# Mutating a minibinder against RraB

A histidine on a helix of the target marked the binding site, with a phenylalanine two turns away and an arginine-rich stretch of strands and loops alongside. The target was the ribonuclease E inhibitor RraB from a Solirubrobacterales bacterium, and the binder had 88 residues. Nothing here was made or assayed; all structures and binding effects were computed.

Target sequence: MFKKPGDYRIVLEATEPSLEDLRLLDLLRSEHEADLSRPRNVRLFMSFPSEAAAFEAGKLLHSGRFSVVGLEPTESDDRWGVRAEGRLQVDHVNVGDFRGRFEGVARSFGGELDRWEAAARP

Starting binder: SELEEFNKKNYEAFKEALEKLAEEVEDEELKKALEDLREEVKETEGLPDEERLERLSEIRMKVYDALEKYGVDENVLWKFESAFFVPN

Predicted starting complex, target first:
């Protein structure tokens, strides 16, 4: 039987967590008694240089099981905001991969992941 | 704009998914809870945009709470939503 080397690929190393992300998770756990082992509602806030870029990012986020709300141009200038919500587990182990994934989505269309939020209750 | 149409399609998919879910569940208490949440969704239609988005987020979390309470897989909601949303 042929071994399937293609079933395992070289995986990029996980993005290292930022101190800000780790602080948020610590606050959820210590101040809100959140059980980080359970899925919870997560919000993503992204910004893009054009409406077309925001729209394309929104389609990609939707295909990844995030409910997307496109927003008007931001007050600061020619950027378009995208707010998305999804349900997933985020913890100290996976938060680097989480940030890397969504930064990657934003940057694929010339945008940025501005911040994220997580509900204290699952 | 295309973003407005996208947002409208997401909203309609959520409404349809909740209706389908309420029809498919057998537990009468869960069915009633989902029907009440469907009415809450309809009530958001008159709210200012930011308030509407926050209300819809709260309702979605209530749906997940109800599904967990009655032992229904929480991914069922998204499965129905995906069936009613077709991006163009």
């Amino acid at each position: 039987m042929f071994k399937k080397p293609g079933d395992y690929r070289i995986v990029l190393e996980a993005t290292e967590p930022s101190l800000e992300d780790l602080r948020l998770l610590d606050l959820l756990r210590s101040e809100h008694e959140a059980d980080l082992s359970r899925p919870r509602n997560v919000r993503l806030f992204m910004s893009f240089p054009s409406e077309a870029a925001a729209f394309e990012a929104g389609k990609l986020l939707h295909s990844g099981r995030f409910s997307v709300v496109g927003l008007e141009p931001t007050e600061s200038d020619d950027r378009w905001g995208v707010r998305a919500e999804g349900r997933l587990q985020v913890d100290h182990v996976n938060v680097g991969d989480f940030r890397g994934r969504f930064e990657g989505v934003a940057r694929s269309f010339g945008g940025e992941l501005d911040r994220w939020e997580a509900a204290a209750r699952p | 704009s295309e973003l407005e149409e996208f947002n409208k399609k997401n909203y309609e998919a959520f409404k349809e998914a909740l209706e389908k879910l309420a029809e498919e569940v057998e537990d009468e208490e869960l069915k009633k809870a989902l029907e009440d949440l469907r009415e809450e969704v309809k009530e958001t239609e008159g709210l200012p945009d930011e308030e509407r988005l926050e209300r819809l987020s709260e309702i979605r979390m209530k749906v997940y709470d109800a599904l967990e309470k009655y032992g229904v897989d929480e991914n069922v909601l998204w499965k129905f939503e995906s069936a009613f949303f077709v991006p163009n």

In the starting design, which served as the current lead, binder helix 1 lay against target F55 and H62. Helix 3 faced the strands and several arginines, and helix 4 reached target H62, R65 and R87.

## E50K, F85Y, V86A

Together, E50K, F85Y and V86A were predicted to diminish binding sharply. Binder E50 had paired with target R83, which lysine could repel, and F85 had rested on target H62, while V86 had no stable partner. No reliable pose emerged to separate the effects.

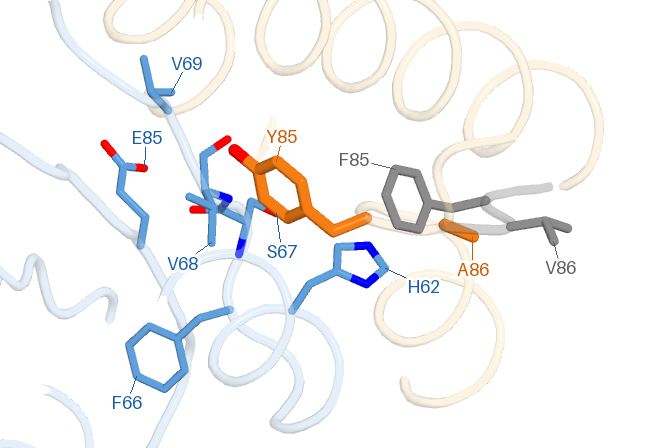
F85Y and V86A overlaid on the earlier pose near target H62 and S67, with old side chains gray, new ones orange and target residues blue. Each close-up shows one of several predicted models, with close polar atoms joined by dashes; the text goes by what most predictions agree on, which may be fewer bonds.

## N10S, E68D, W78E

With N10S, E68D and W78E, the binder was far less likely to bind, by the model. Shorter side chains may have missed N10's hydrogen bonds to target H62 and V68, and E68's salt bridge to target R38. The ring covering target H62 and R65 also went, but placement was too uncertain to assign blame.

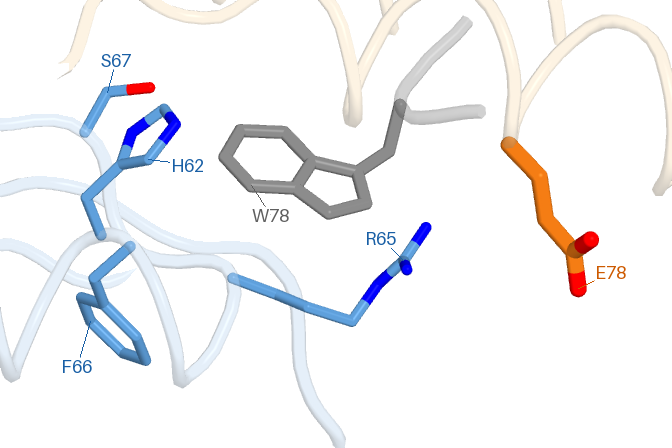
W78E beside target H62 and R65.

## L53I, D65E, E74Y

L53I, D65E and E74Y were expected to reduce affinity greatly. The original residues had touched target V69, R121 and R87, respectively. Tyrosine could not keep E74's salt bridge, a possible cost, although the variant gave no dependable pose.

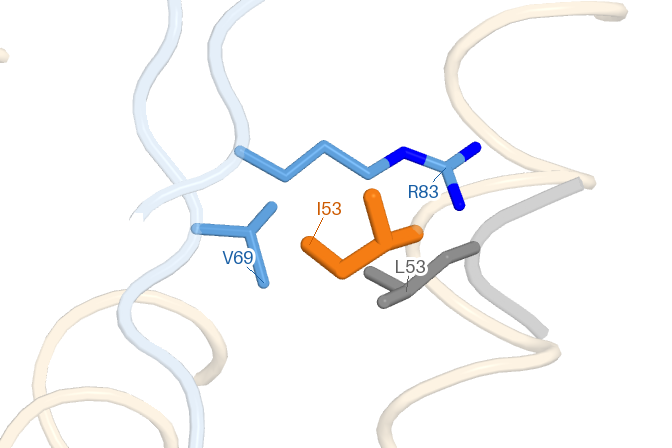
L53I overlaid on the earlier pose near target V69 and R83.

## E2R, N10D, W78H

The modelled interface deteriorated with E2R, N10D and W78H, and the pose shifted. Binder R2 kept target F55 and added E51. D10 still bonded to target H62 but, lacking an amide donor, lost the V68 backbone. H78 found no lasting partner, so lost contacts may have outweighed new ones.

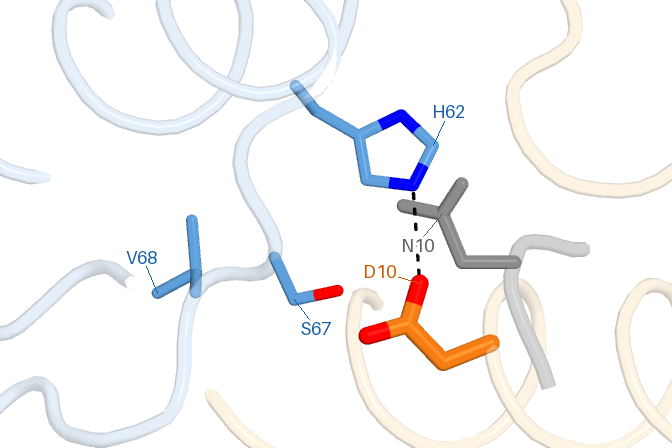
N10D near target H62 and V68, with the old binder overlaid on the new pose.

## L53I, W78F, N88Q

Combining L53I, W78F and N88Q was predicted to diminish binding severely. The mutations reshaped the contact with target V69, shrank the ring on target H62 and R65, and lengthened a terminal residue that had only grazed the target. Without a credible pose, the loss went unexplained.

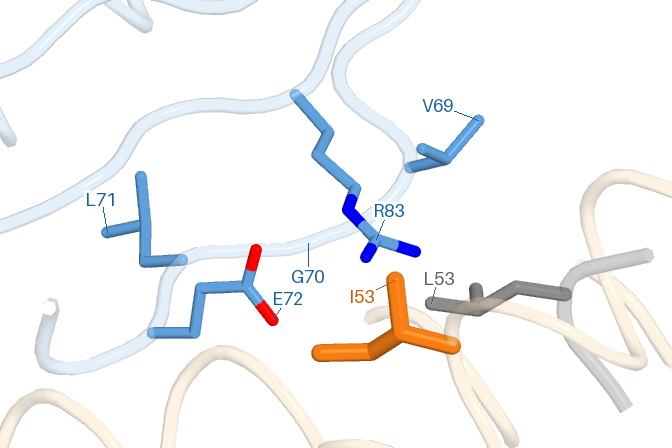
L53I near target V69 and R83.

## N7Q, S57Y, W78A

N7Q, S57Y and W78A made binding much less likely in the model, and no pose was trustworthy. Binder N7 had bonded to the target G70 backbone, and S57 to target R43 and E85, where tyrosine may have been too bulky. Alanine removed the ring at 78.

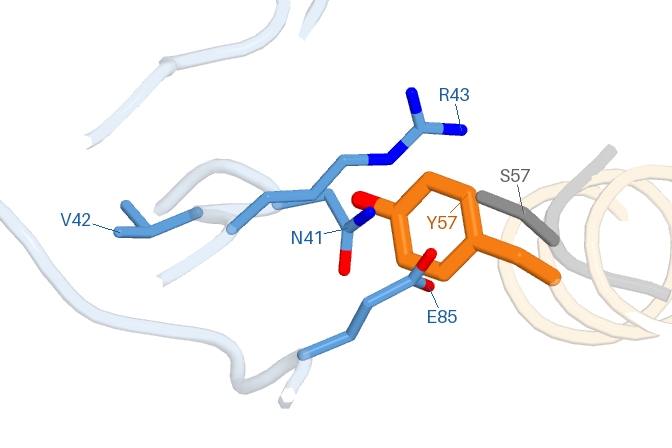
S57Y overlaid on the earlier pose near target R43 and E85.

## E50K, L53G, W78E

E50K, L53G and W78E were expected to enhance affinity, and this variant became the current lead. In a shifted pose, binder E78 formed a salt bridge with target R65, and position 50 left target R83 for E72. G53 only brushed target V69, which binder E54 and S57 now contacted.

E50K and W78E had each appeared in a much poorer variant, so their value seemed to depend on context, perhaps on the room glycine left.

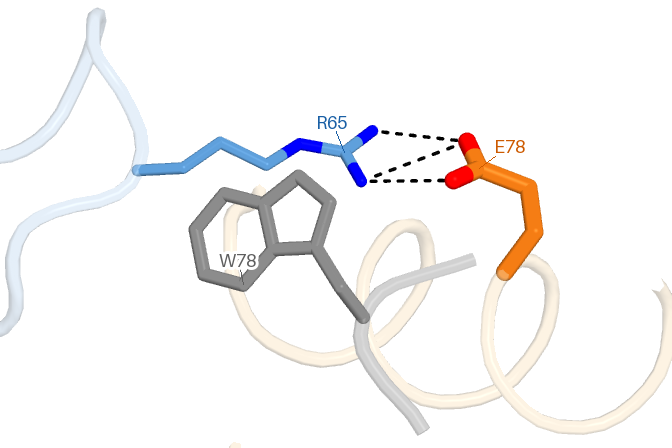
W78E beside target R65, with the old binder overlaid on the new pose.

## K50R, Y64Q, F85V

Under K50R, Y64Q and F85V, the modelled interface deteriorated badly. Binder R50 paired with target E72 but neared the like-charged R83, and Q64 traded packing on target R87 for the P122 backbone. Binder F85 had covered target H62, R65, F66 and S67; valine reached only H62, probably too little. Salt bridges to target R38 and R65 also went.

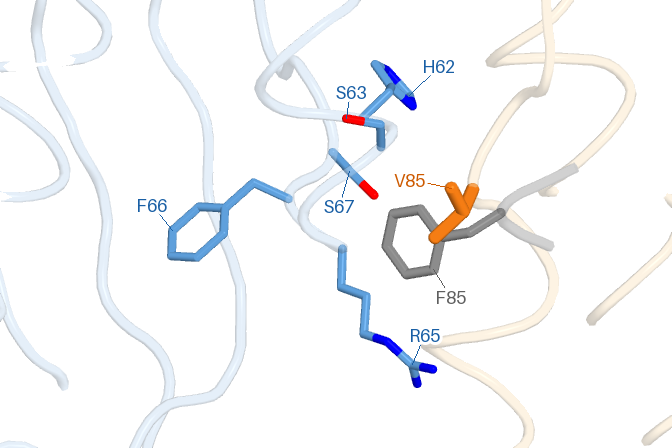
F85V beside target H62, R65, F66 and S67.

## E2I, E54K, E68L

A steep fall in affinity was predicted for E2I, E54K and E68L, with no convincing pose. Binder E2 had lain on target F55, E54 had bridged target R43 and R83, and E68 had paired with target R38. Reversing one charge and erasing another plausibly clashed with this positive surface.

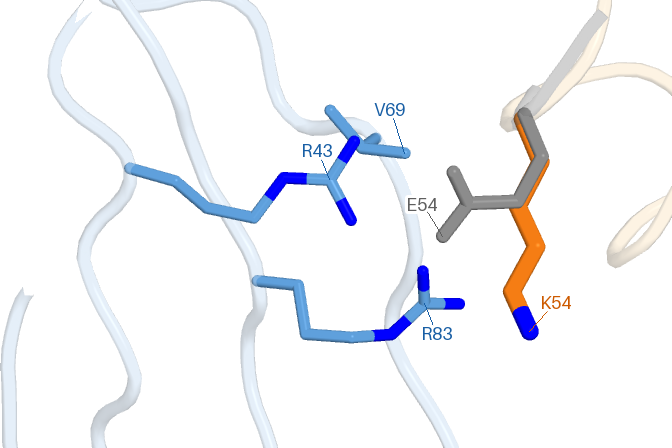
E54K overlaid on the earlier pose near target R43 and R83.

## F6V, R60Y, S82D

F6V, R60Y and S82D left the binder far less likely to bind, by the model, and in a different pose. Position 6 moved from target F55, K59 and V68 to A14, V93 and D97, suggesting a lost anchor. Position 60 gave up its salt bridge with target E85 for target Y8 and I10, although binder D82 paired with target R65.

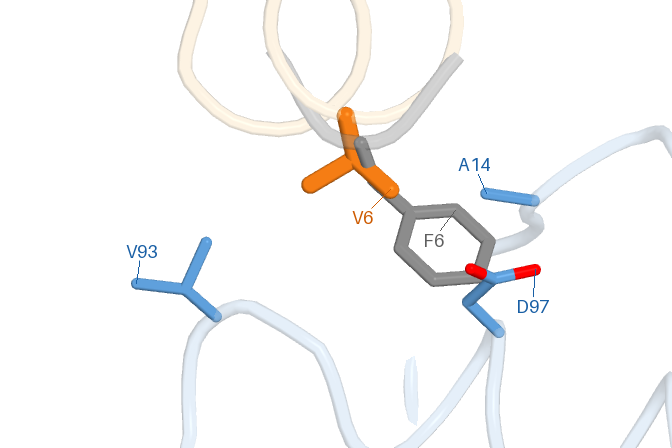
F6V near target A14, V93 and D97, with the old binder overlaid on the new pose.

## F6W, E68Y, F84H

F6W, E68Y and F84H were expected to reduce affinity heavily. Tryptophan may have crowded the space beside target F55 and K59, tyrosine lacked the charge for target R38, and histidine altered the ring on target S67. No secure pose distinguished these possibilities.

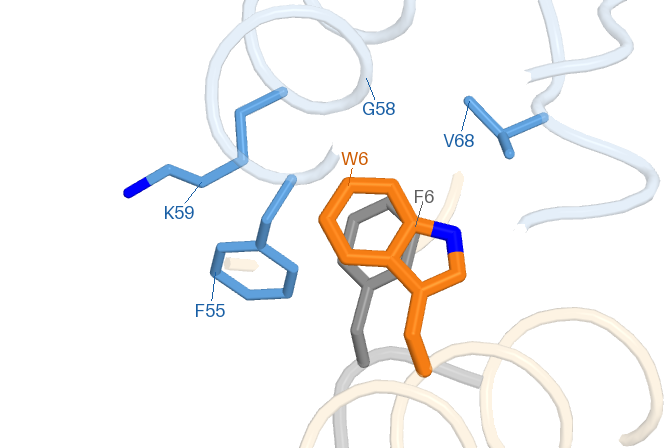
F6W near target F55, K59 and V68.

## L3W, F85Y, V86A

L3W, F85Y and V86A were predicted to boost binding greatly, and the variant became the current lead. Binder L3 had touched only target L71, whereas tryptophan spanned target F55, V68 and L71. Y85 kept its ring on target H62 and R65 and added hydrogen bonds to S67 and the R65 backbone. A86 lost a backbone bond to target H62.

Broader hydrophobic packing by W3 was a plausible contributor, but no variant isolated it. The other two mutations had fared poorly on the starting background.

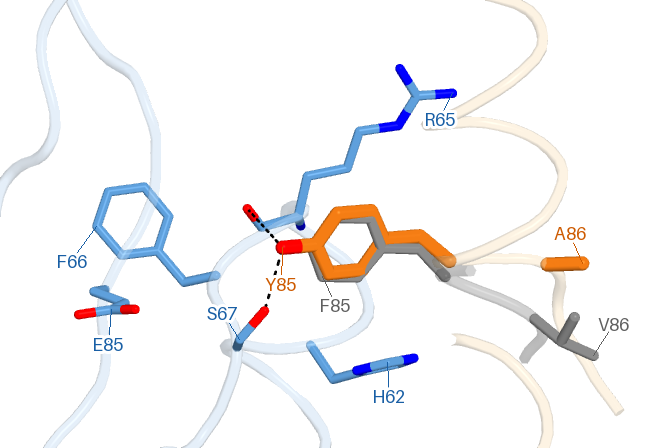
F85Y and V86A near target H62, R65 and S67.

## K50Y, F84Y, Y85E

K50Y, F84Y and Y85E caused the modelled interface to deteriorate markedly. Binder Y50 settled against target E72 and R83, and Y84 against S67. The glutamate at 85 paired with target R65 but lost H62 and both hydrogen bonds, suggesting that charge could not replace the ring.

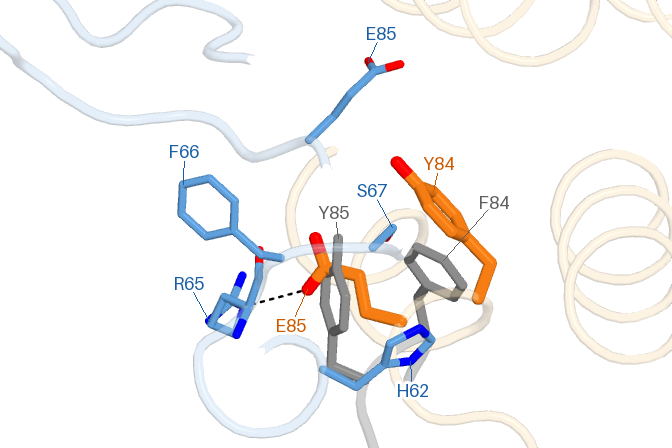
Y85E and F84Y near target H62, R65 and S67.

## E54L, D65E, Y85L

Affinity was expected to drop substantially with E54L, D65E and Y85L. Binder L54 forfeited the salt bridges to target R43 and R83, and E65, though still acidic, lost target R121. L85 touched target R65 and S67 without tyrosine's hydrogen bonds to them. The lost charge pairs probably contributed.

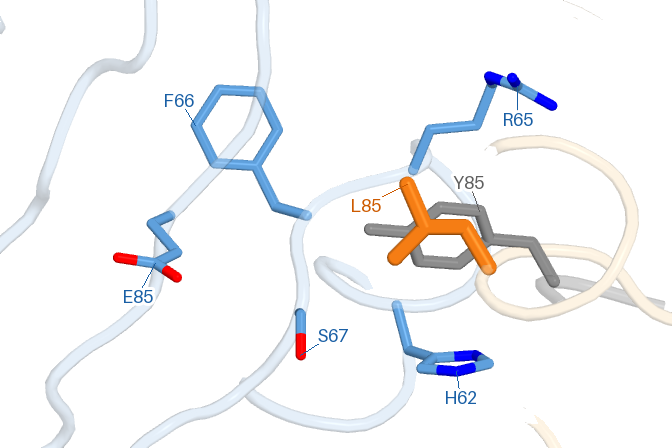
Y85L beside target H62, R65 and S67.

## N10E, M61E, Y64R

For N10E, M61E and Y64R, the model made binding far less likely. Binder E10 gained hydrogen bonds at target H62 and V68, and E61 left target N41 to pair with R87. However, R64 put a positive charge where tyrosine had packed on that arginine, and binder E54 and S57 lost target R43, perhaps outweighing the gains.

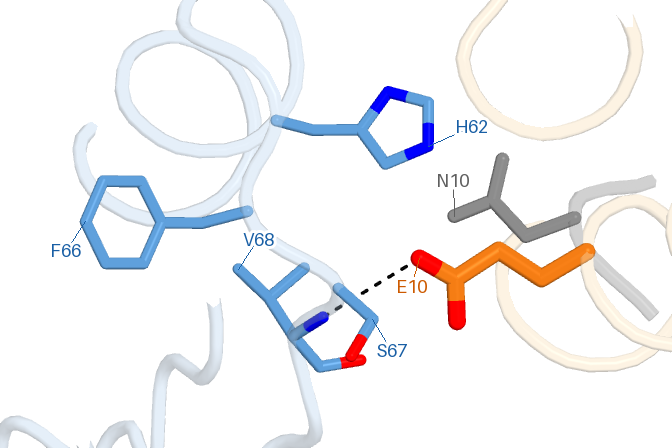
N10E beside target H62, S67 and V68.

## K50E, M61E, Y85F

K50E, M61E and Y85F left predicted binding about unchanged, and the current lead stayed. Binder E50 and E61 approached the like-charged target E72 and E85, with E61 still on target N41. F85 covered target H62, R65, F66 and S67, suggesting that the ring mattered more than the hydroxyl.

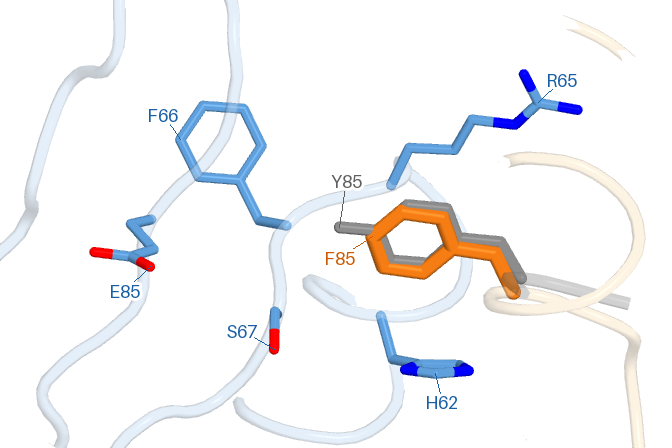
Y85F beside target H62, R65, F66 and S67.

## The final design and what the target favored

The best design carried L3W, E50K, L53G, W78E, F85Y and V86A. It was predicted to bind far better than the start, with a confidently modelled interface.

Final binder: SEWEEFNKKNYEAFKEALEKLAEEVEDEELKKALEDLREEVKETEGLPDKERGERLSEIRMKVYDALEKYGVDENVLEKFESAFYAPN

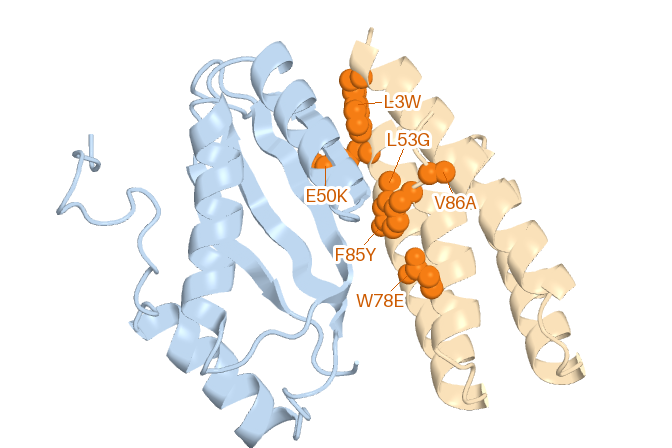
The whole final complex, with the target pale blue, the binder pale orange and side chains that differ from the start as orange spheres.

Because mutations came in groups, each preference remained an inference. The predictions favored aromatic binder residues around target F55 and H62: tryptophan at 3, phenylalanine at 6, and tyrosine or phenylalanine at 85. They also favored acids facing the target's arginines, with binder E54 on R43 and R83, D65 on R121, E68 on R38, and E78 and E81 on R65. Between these, binder S57 and R60 met target E85, Y64 lay on target R87, and S82 bonded to target R65.

Binder positions 50 and 61 appeared more tolerant. The predictions argued against removing the acid at 54 or 68, resizing F6, adding bulk at 57, placing a positive charge at 64, or dropping the ring at 85.